The binder covers a largely helical surface, with a few adjoining loops, where charged and nonpolar side chains lie close together. This surface belongs to an RNF31 C-terminal domain-containing protein, and the binder is a nanobody with three variable loops, CDR1, CDR2 and CDR3. All structures and binding effects described here are predicted by computer, not measured in a laboratory.

Target sequence: MAVLWPPAACPSCRFQYALTKGGCLLFSCSQCRYQFCSGCNNPYHKTVCKAAQCICPGLHAHHPRDCLFYLRDWEPPRLQALLQRSGVDFNTDPSDGSQSEACCVMEQKDDKVESPCGLRTQPGQAGLCEKHYKEYLVSLINAHSLDPAPLYEASEVIRACERYLVDTQRGGDEDEDVFLARLLKKLMEVPLGEKVPRNK

Starting nanobody: QVQLVESGGGLVQAGGSLRLSCAASGFTGSYYMMAWYRQAPGKQRELVAAIYGVVYKEYADFVKGRFTISRGNAKNTVYLQMNSLSVEDTAVYYCATQVIAGSSGVEQYWGQGTQVTVSS

The two are predicted to dock like this:
């Protein structure tokens, strides 16, 4: 079985993991106990952290806009469109030609057991279930530093700007397309890896 | 089935302007990208301008600020305002779009083209 995406490593101690996805992005490194987001490698905080204006009282991380935390809400064709726009190749067929009906990505289920995912594979999704196919596509997006903002819908532009503390007030006579273009330009000036939020 | 209908081509003198229009129909989902390409005789088809999402635009280097791509209010329509035309802009201009086609992924569709001819 060819490897579809690179091995993950603990950002603190560099111990390499088999990639494990279960819809939860929280990883605790078994070697050094550092807690981080498996999507963007940013730290998880147990309470309100020292980031400016952070008010989150529980377990959280500050994800950049290209993190799986946000992109997992996109459908696979939308993720593919982002990759195609930038000329990044992706698989739609299994790399080894297999036609398994079950997704064979290895997951850590409870700390003691590793087993295959086992969810039904989907046609055109490289022999993966939809969950792991999205994770595969996002891993390519992240590896190539692709900005998802060009493909945002209007509400996504506004919400992303709010998360980065960009002023989202529309001028009284400002045309909607001019408004959204202004916001999108400001959003794309934020470095791709910059954590959210500065104020939420 | 997706159809693209271009209009606005024609004959214009150098330095003149034209506005191309393209309307897409036959798909109820999102048109993630709409674009203009061109093909001059004996040359390969080349991107002129693209618009992604709601307002994100890209232009080929040869445009040099002379052309502007925009979307109509319905988001299934795209325009190309072409100013300061020169003989080198003579080509067939094609509208293109990308749609999400269920499990088939992203599919790209083309119009039949509209001729732009710039005389000296």
């Amino acid at each position: 079985m060819a490897v579809l995406w690179p091995p993950a490593a603990c950002p603190s101690c560099r111990f390499q993991y088999a990639l494990t996805k279960g819809g939860c992005l929280l990883f605790s490194c078994s070697q050094c106990r550092y807690q981080f987001c498996s999507g963007c490698n940013n730290p998880y905080h147990k309470t309100v952290c020292k980031a400016a204006q952070c008010i989150c009282p529980g377990l959280h991380a500050h994800h950049p806009r290209d993190c799986l935390f946000y992109l997992r809400d996109w459908e696979p064709p939308r993720l593919q469109a982002l990759l195609q726009r930038s000329g990044v190749d992706f698989n739609t067929d299994p790399s080894d030609g297999s036609q398994s009906e079950a997704c064979c990505v290895m997951e850590q289920k409870d700390d003691k057991v590793e087993s295959p995912c086992g969810l039904r594979t989907q046609p055109g999704q490289a022999g993966l279930c939809e969950k792991h196919y999205k994770e595969y596509l996002v891993s390519l997006i992240n590896a190539h530093s692709l900005d998802p903002a060009p493909l945002y819908e209007a509400s996504e532009v506004i919400r992303a700007c709010e998360r980065y503390l960009v002023d989202t007030q529309r001028g009284g006579d400002e045309d909607e397309d001019v408004f959204l273009a202004r916001l999108l330009k400001k959003l794309m000036e934020v470095p791709l890896g910059e954590k959210v939020p500065r104020n939420k | 089935q997706v159809q693209l209908v271009e209009s606005g081509g024609g004959l214009v003198q150098a330095g003149g302007s034209l506005r191309l229009s393209c309307a897409a129909s036959g798909f109820t989902g999102s048109y993630y990208m709409m674009a203009w390409y061109r093909q001059a005789p004996g040359k390969q088809r080349e991107l002129v301008a693209a618009i992604y999402g709601v307002v994100y635009k890209e232009y080929a280097d040869f445009v040099k600020g002379r052309f502007t791509i925009s979307r109509g209010n319905a988001k299934n329509t795209v325009y190309l305002q072409m100013n300061s035309l020169s003989v080198e802009d003579t080509a067939v201009y094609y509208c293109a779009t990308q749609v999400i086609a269920g499990s088939s992924g992203v599919e790209q569709y083309w119009g039949q083209g509209t001729q732009v001819t710039v005389s000296s």

Residues are numbered sequentially along each chain, without an antibody numbering scheme. Each mutant is made from and compared with the template, meaning the best design so far. The first template is the starting nanobody, which cannot be placed reliably on the target.

Q: Give a verdict on the binder mutant Tyr52Gln + Val54Arg: tighter, looser, or the same binding?

A: Looser, by prediction. CDR2 exchanges an aromatic ring for an amide and a small nonpolar side chain for a long, positive one. Neither mutant nor template settles into a dependable pose, so contacts cannot explain the loss.

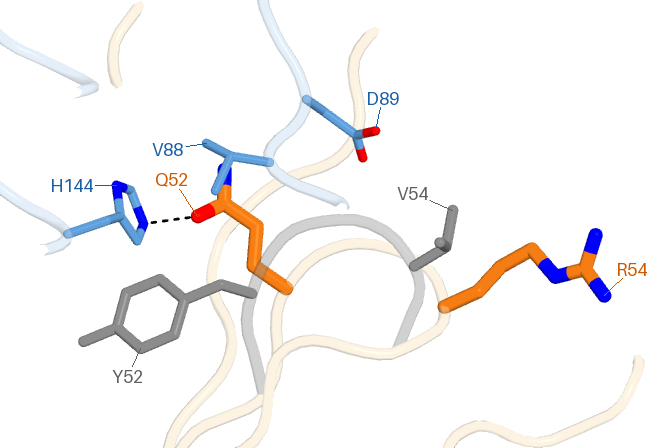
Tyr52Gln + Val54Arg near target Val88, Asp89 and His144, with the template laid onto the mutant's pose; old side chains are gray, new ones orange and target residues blue. In every panel, a dashed line is a polar contact in that particular model; only those that persist from model to model count as bonds in the text.

Q: Does the Glu58Arg + Ser103Ala mutant hold on to the target more tightly?

A: Seemingly not; its predicted grip loosens. One mutation reverses a charge in CDR2, and the other removes a hydroxyl from CDR3. The binding geometry is uncertain, and their effects cannot be separated.

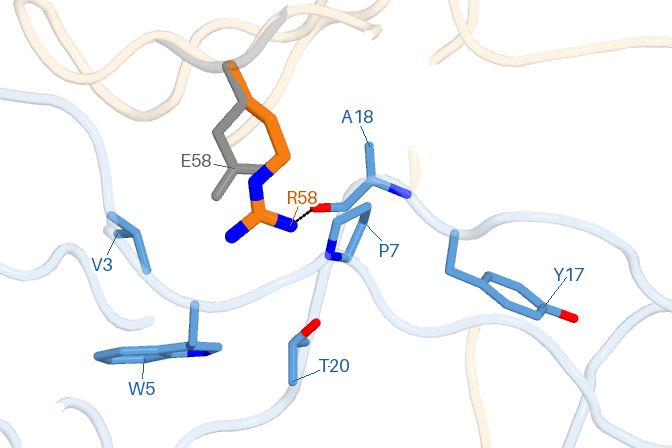
Glu58Arg near target Trp5, Tyr17 and Thr20, with the template laid onto the mutant's pose.

Q: Should I prioritize Tyr52Glu + Tyr56Leu when choosing which binders to make?

A: No, deprioritize it; computed binding falls. CDR2 gives up two aromatic rings for an acid and a branched hydrocarbon. Losing broad packing surfaces could matter, but there is no trustworthy pose to check this against.

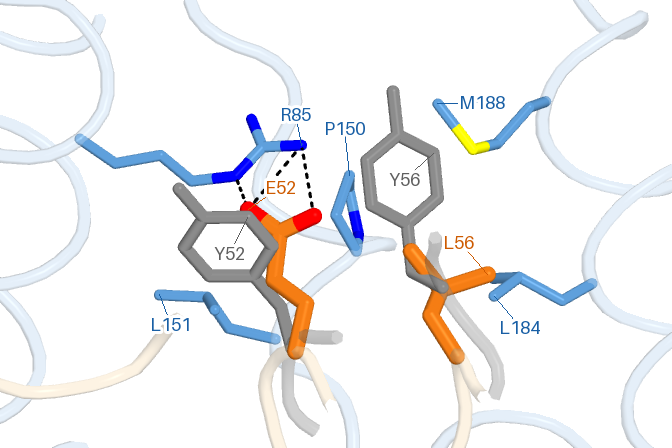
Tyr52Glu + Tyr56Leu with target Arg85, Pro150, Leu151, Leu184 and Met188.

Q: Indicate whether Tyr32His + Tyr56Asn raises, lowers, or preserves binding to the target.

A: It is predicted to lower it. A tyrosine in CDR1 and another in CDR2 both become smaller and more polar. With the nanobody's placement unresolved, no particular contact or mutation can be blamed.

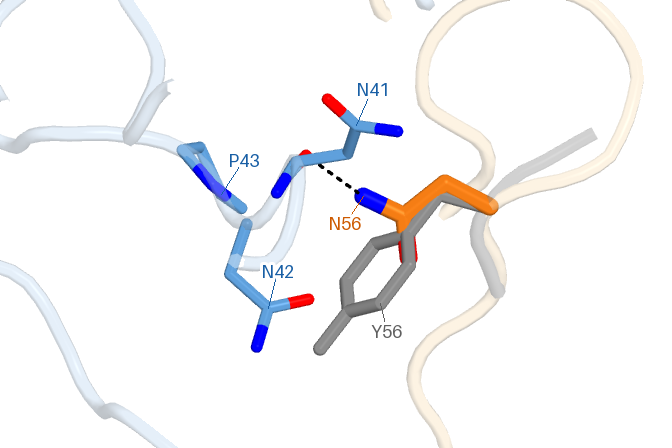
Tyr56Asn near target Asn41, Asn42 and Pro43, with the template superimposed on the mutant's pose.

Q: What is the verdict on Tyr56Asp: tighter, looser, or the same?

A: Looser, as modelled. This single mutation puts a short, negative side chain in place of a large CDR2 ring. The result suggests that the position prefers bulk or dislikes the charge, although its target partners are unclear.

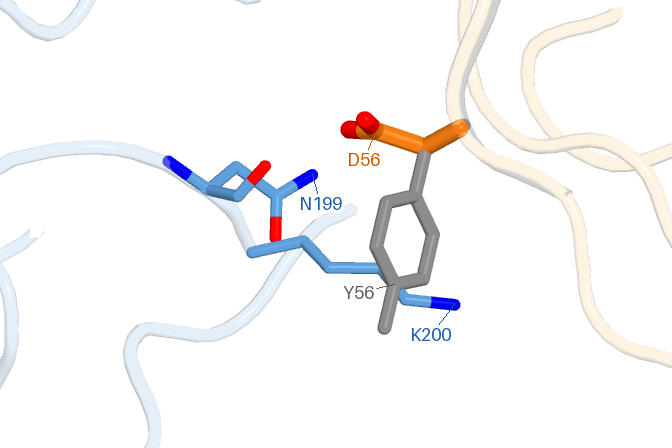
Tyr56Asp near target Asn199 and Lys200, with the template laid onto the mutant's pose.

Q: Does Tyr32Pro + Gly53Leu give the nanobody a firmer hold?

A: Seemingly not; the computed hold weakens. Proline restricts the CDR1 backbone, while leucine adds bulk where CDR2 has a flexible glycine. Either could reshape a loop, but the poses are too uncertain to tell.

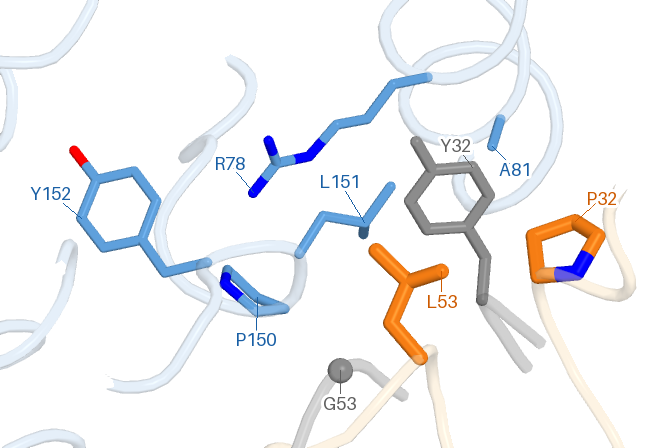
Tyr32Pro + Gly53Leu with target Arg78, Ala81, Pro150, Leu151 and Tyr152.

Q: Should Tyr32Gly be a priority among binders to make?

A: No; binding is expected to fall. Glycine removes this CDR1 side chain entirely and frees the backbone. The tyrosine may therefore supply packing or steady the loop, though no reliable contacts distinguish the two.

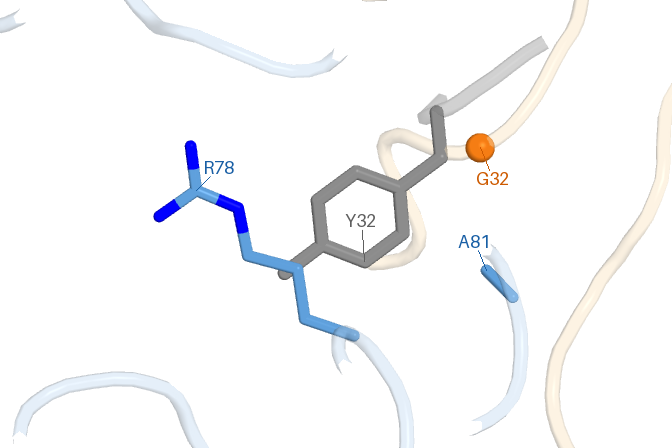
Tyr32Gly with target Arg78 and Ala81.

Q: Indicate whether Val99Ser + Gly105Tyr raises, lowers, or preserves binding.

A: It raises predicted binding, and this CDR3 mutant becomes the template. The nanobody now takes up a credible pose. Its Ser99 makes no consistent contact with the target, and Tyr105 only grazes target Pro77, Gln80 and Gly124. Such light contact hardly explains the gain, so the pair may act through the shape of CDR3. Neither mutation can be credited alone, and both are carried forward.

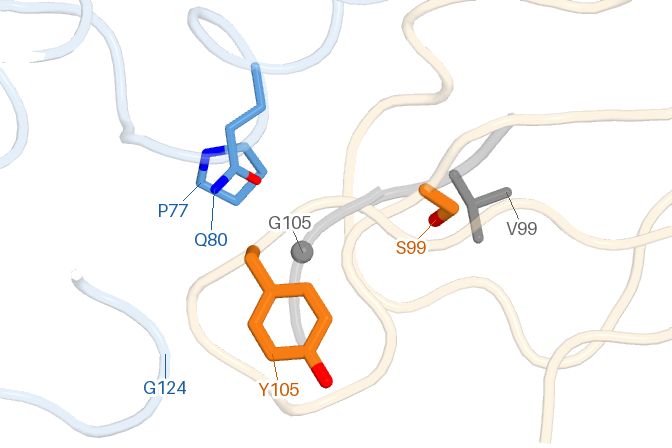
Val99Ser + Gly105Tyr with target Pro77, Gln80 and Gly124.

Q: Give a verdict on Tyr52Ile: tighter, looser, or the same binding?

A: Far looser, by prediction. In the template, Tyr52 of CDR2 lies against target Arg85 and Leu151, whereas the isoleucine mutant has no well-defined placement. A flat ring can rest along an arginine while also meeting a leucine. Isoleucine is nonpolar but shorter and branched, so hydrophobicity alone appears insufficient here.

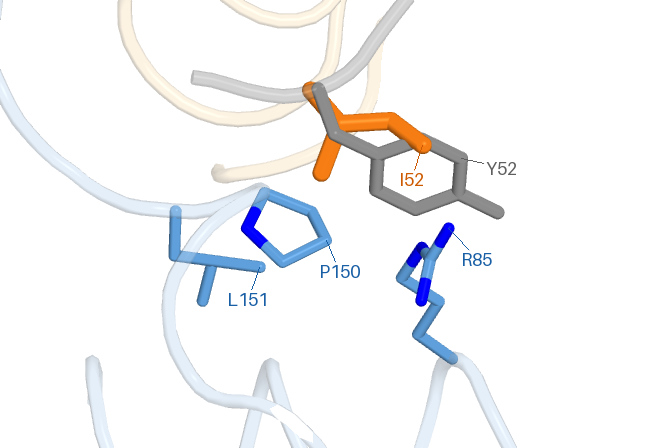
Tyr52Ile with target Arg85, Pro150 and Leu151.

Q: Does the Ser30Arg + Tyr52Val mutant hold on more tightly?

A: Seemingly not; its modelled grip loosens. The template's Ser30, in CDR1, brushes target Glu153, and Tyr52 rests on target Arg85 and Leu151. Arginine could in principle pair with the glutamate, but the mutant has no dependable pose to show this. Loss of the ring is a plausible cause, given Tyr52Ile, although Ser30Arg may contribute.

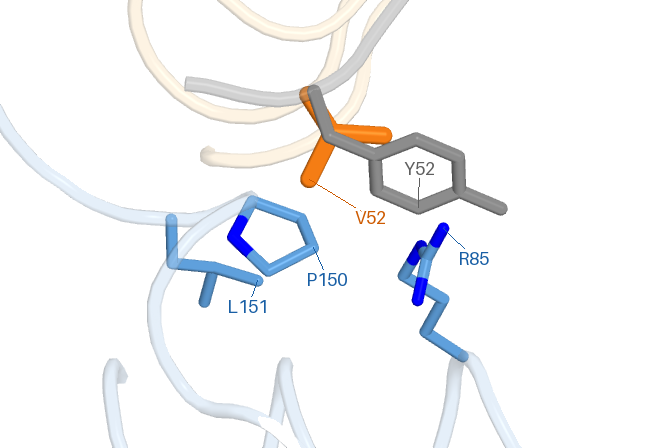
Tyr52Val with target Arg85, Pro150 and Leu151.

Q: Should I prioritize Val54Met when choosing what to make?

A: No, deprioritize it; predicted binding falls steeply. Val54 in CDR2 sits against target Glu153 and Ala154, where a loop meets a helix. With methionine the pose becomes uncertain, which suggests there is little room for a longer side chain.

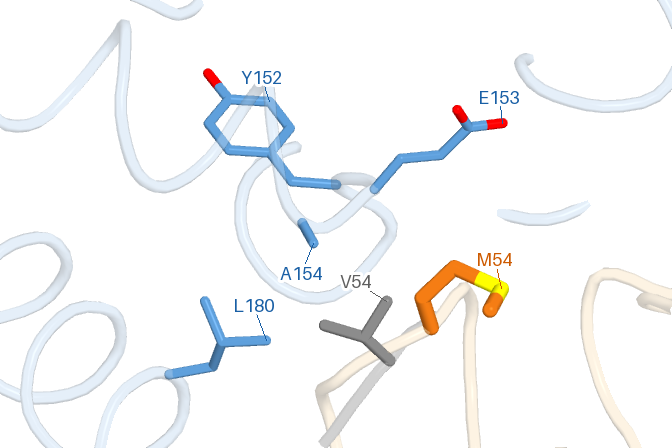
Val54Met with target Tyr152, Glu153, Ala154 and Leu180.

Q: Does Val54Ala raise, lower, or preserve binding to the target?

A: It raises computed binding and joins the template. Alanine keeps valine's packing against target Glu153 and Ala154, and its backbone now forms a hydrogen bond with the backbone of target Tyr152. The smaller side chain probably lets the two main chains approach, which also fits the poor result with methionine.

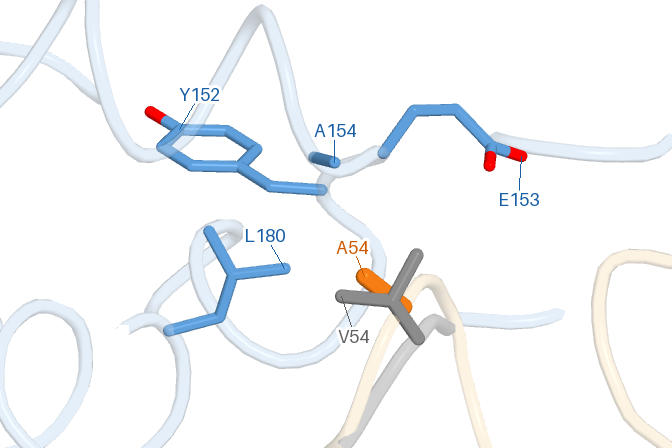
Val54Ala with target Tyr152, Glu153, Ala154 and Leu180.

Q: What is the verdict on Tyr52Leu + Tyr56Arg: tighter, looser, or the same?

A: Much looser, as modelled. In the template, Tyr52 meets target Arg85 and Leu151, while Tyr56 hydrogen-bonds to that arginine and nestles against it and target Pro150, Leu184 and Met188. The mutant cannot be placed with confidence. It lacks both CDR2 rings and would bring a positive charge beside an arginine and a nonpolar patch, and either change could be costly.

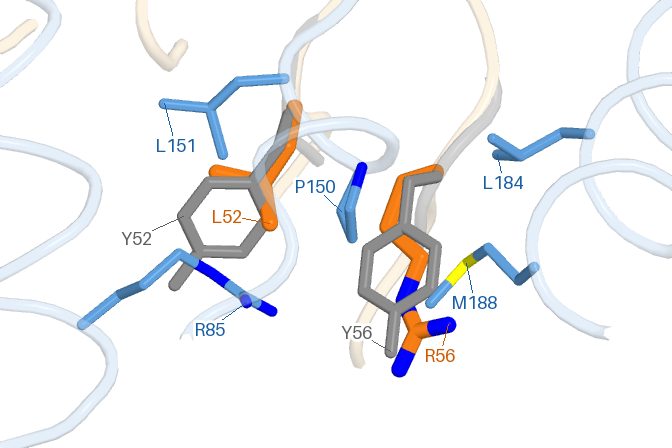
Tyr52Leu + Tyr56Arg with target Arg85, Pro150, Leu151, Leu184 and Met188.

Q: Does the Ile100Ala mutant hold on to the target more tightly?

A: Seemingly yes; its predicted grip is far tighter, and it becomes the template. Ile100 in CDR3 only skims target Pro77, whereas the smaller alanine packs against it. Nearby, binder Ser104 gains a hydrogen bond to the backbone of target Pro123, and binder Val106 leaves target Phe90 and gains contact with Pro77. Removing bulk apparently lets the loop settle differently, so the benefit may extend beyond the mutated residue.

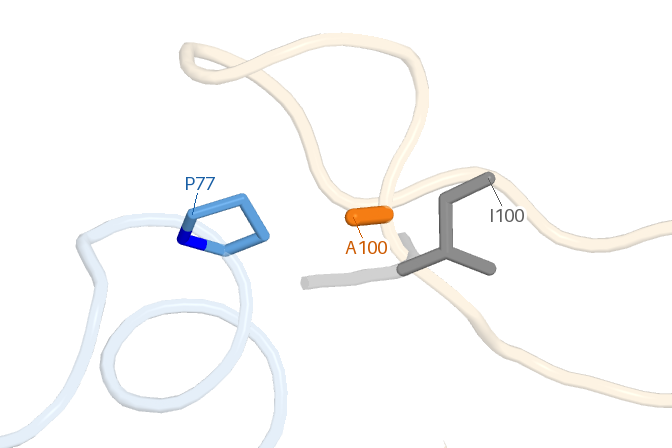
Ile100Ala with target Pro77.

Q: Should Val55Trp be a priority among binders to make?

A: No; computed binding drops sharply. Val55 in CDR2 fits against a target helix at Asp177, Leu180, Ala181 and Leu184. Tryptophan keeps the leucine contacts but trades the others for target Glu153 and Val157, and it hydrogen-bonds to the backbone of target Tyr152. The new bond does not seem to make up for losing valine's compact fit on the helix.

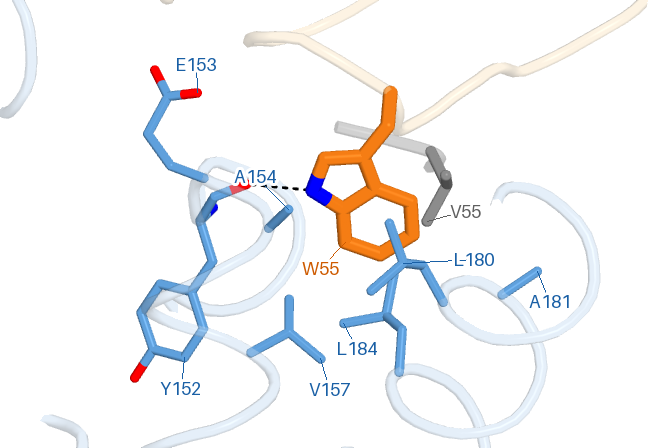
Val55Trp with target Tyr152, Glu153, Val157, Leu180, Ala181 and Leu184.

Q: Indicate whether Ser103Gln raises, lowers, or preserves binding.

A: It is expected to lower it. Both serine and glutamine at this CDR3 position make only glancing contact with target Pro77. The longer side chain gains no partner, and the contacts leave the decline unexplained.

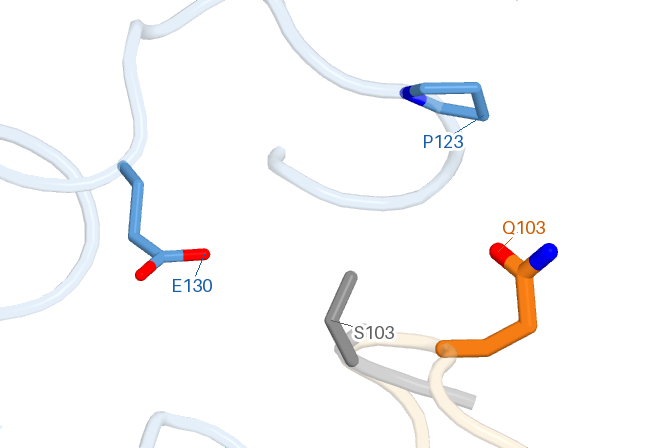
Ser103Gln with target Pro123 and Glu130.

Q: Give a verdict on Tyr56Trp: tighter, looser, or the same binding?

A: About the same, by prediction, so the template keeps tyrosine. Tryptophan preserves this CDR2 position's packing against target Pro150, Leu184 and Met188 but loses both the hydrogen bond and the packing with target Arg85. Binder Val55 also loses contact with target Leu184. The larger ring may compensate by covering the nonpolar patch well, which would fit the poorer result with aspartate.

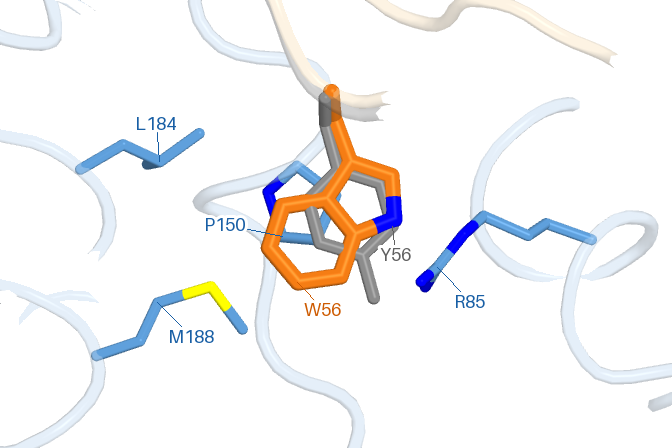
Tyr56Trp with target Arg85, Pro150, Leu184 and Met188.

The best design overall carries Val54Ala + Val99Ser + Ile100Ala + Gly105Tyr. It is predicted to bind far better than the starting nanobody, and its interface is modelled with confidence.

Final nanobody: QVQLVESGGGLVQAGGSLRLSCAASGFTGSYYMMAWYRQAPGKQRELVAAIYGAVYKEYADFVKGRFTISRGNAKNTVYLQMNSLSVEDTAVYYCATQSAAGSSYVEQYWGQGTQVTVSS

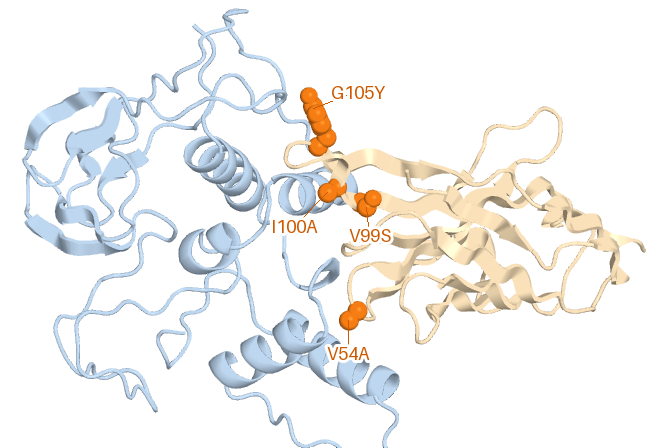
The whole final complex, with the target pale blue, the binder pale orange and the side chains that differ from the start as orange spheres.

Against this target, the predictions favor a CDR2 that surrounds target Arg85 and covers the nonpolar surface beside it. Binder Tyr52 lies against that arginine and target Leu151, and binder Glu58 forms a salt bridge with the arginine, which may explain why the mutant containing Glu58Arg fares worse. Binder position 56 suits a large aromatic, either tyrosine or tryptophan, over target Pro150, Leu184 and Met188. In CDR1, Tyr32 rests on target Pro77, Arg78 and Ala81, while Ser30 hydrogen-bonds to target Glu153.

Where the chains come close, the predictions favor compact binder side chains: alanine at 54 for the backbone hydrogen bond to target Tyr152, valine at 55 against the helix, and alanine at 100 against target Pro77. CDR3 adds the Ser104 hydrogen bond to target Pro123, and its Val106 packs against target Pro77, Gln80 and Ala81 while hydrogen-bonding through its own backbone to Gln80. Binder Ser99 and Tyr105 are favored as a pair, though neither is a main contact.

The predictions argue against replacing the binder's tyrosines at 32, 52 and 56 with smaller or charged residues, adding bulk at 54, 55, 100 or 103, and, more tentatively, placing positive charge beside target Arg85.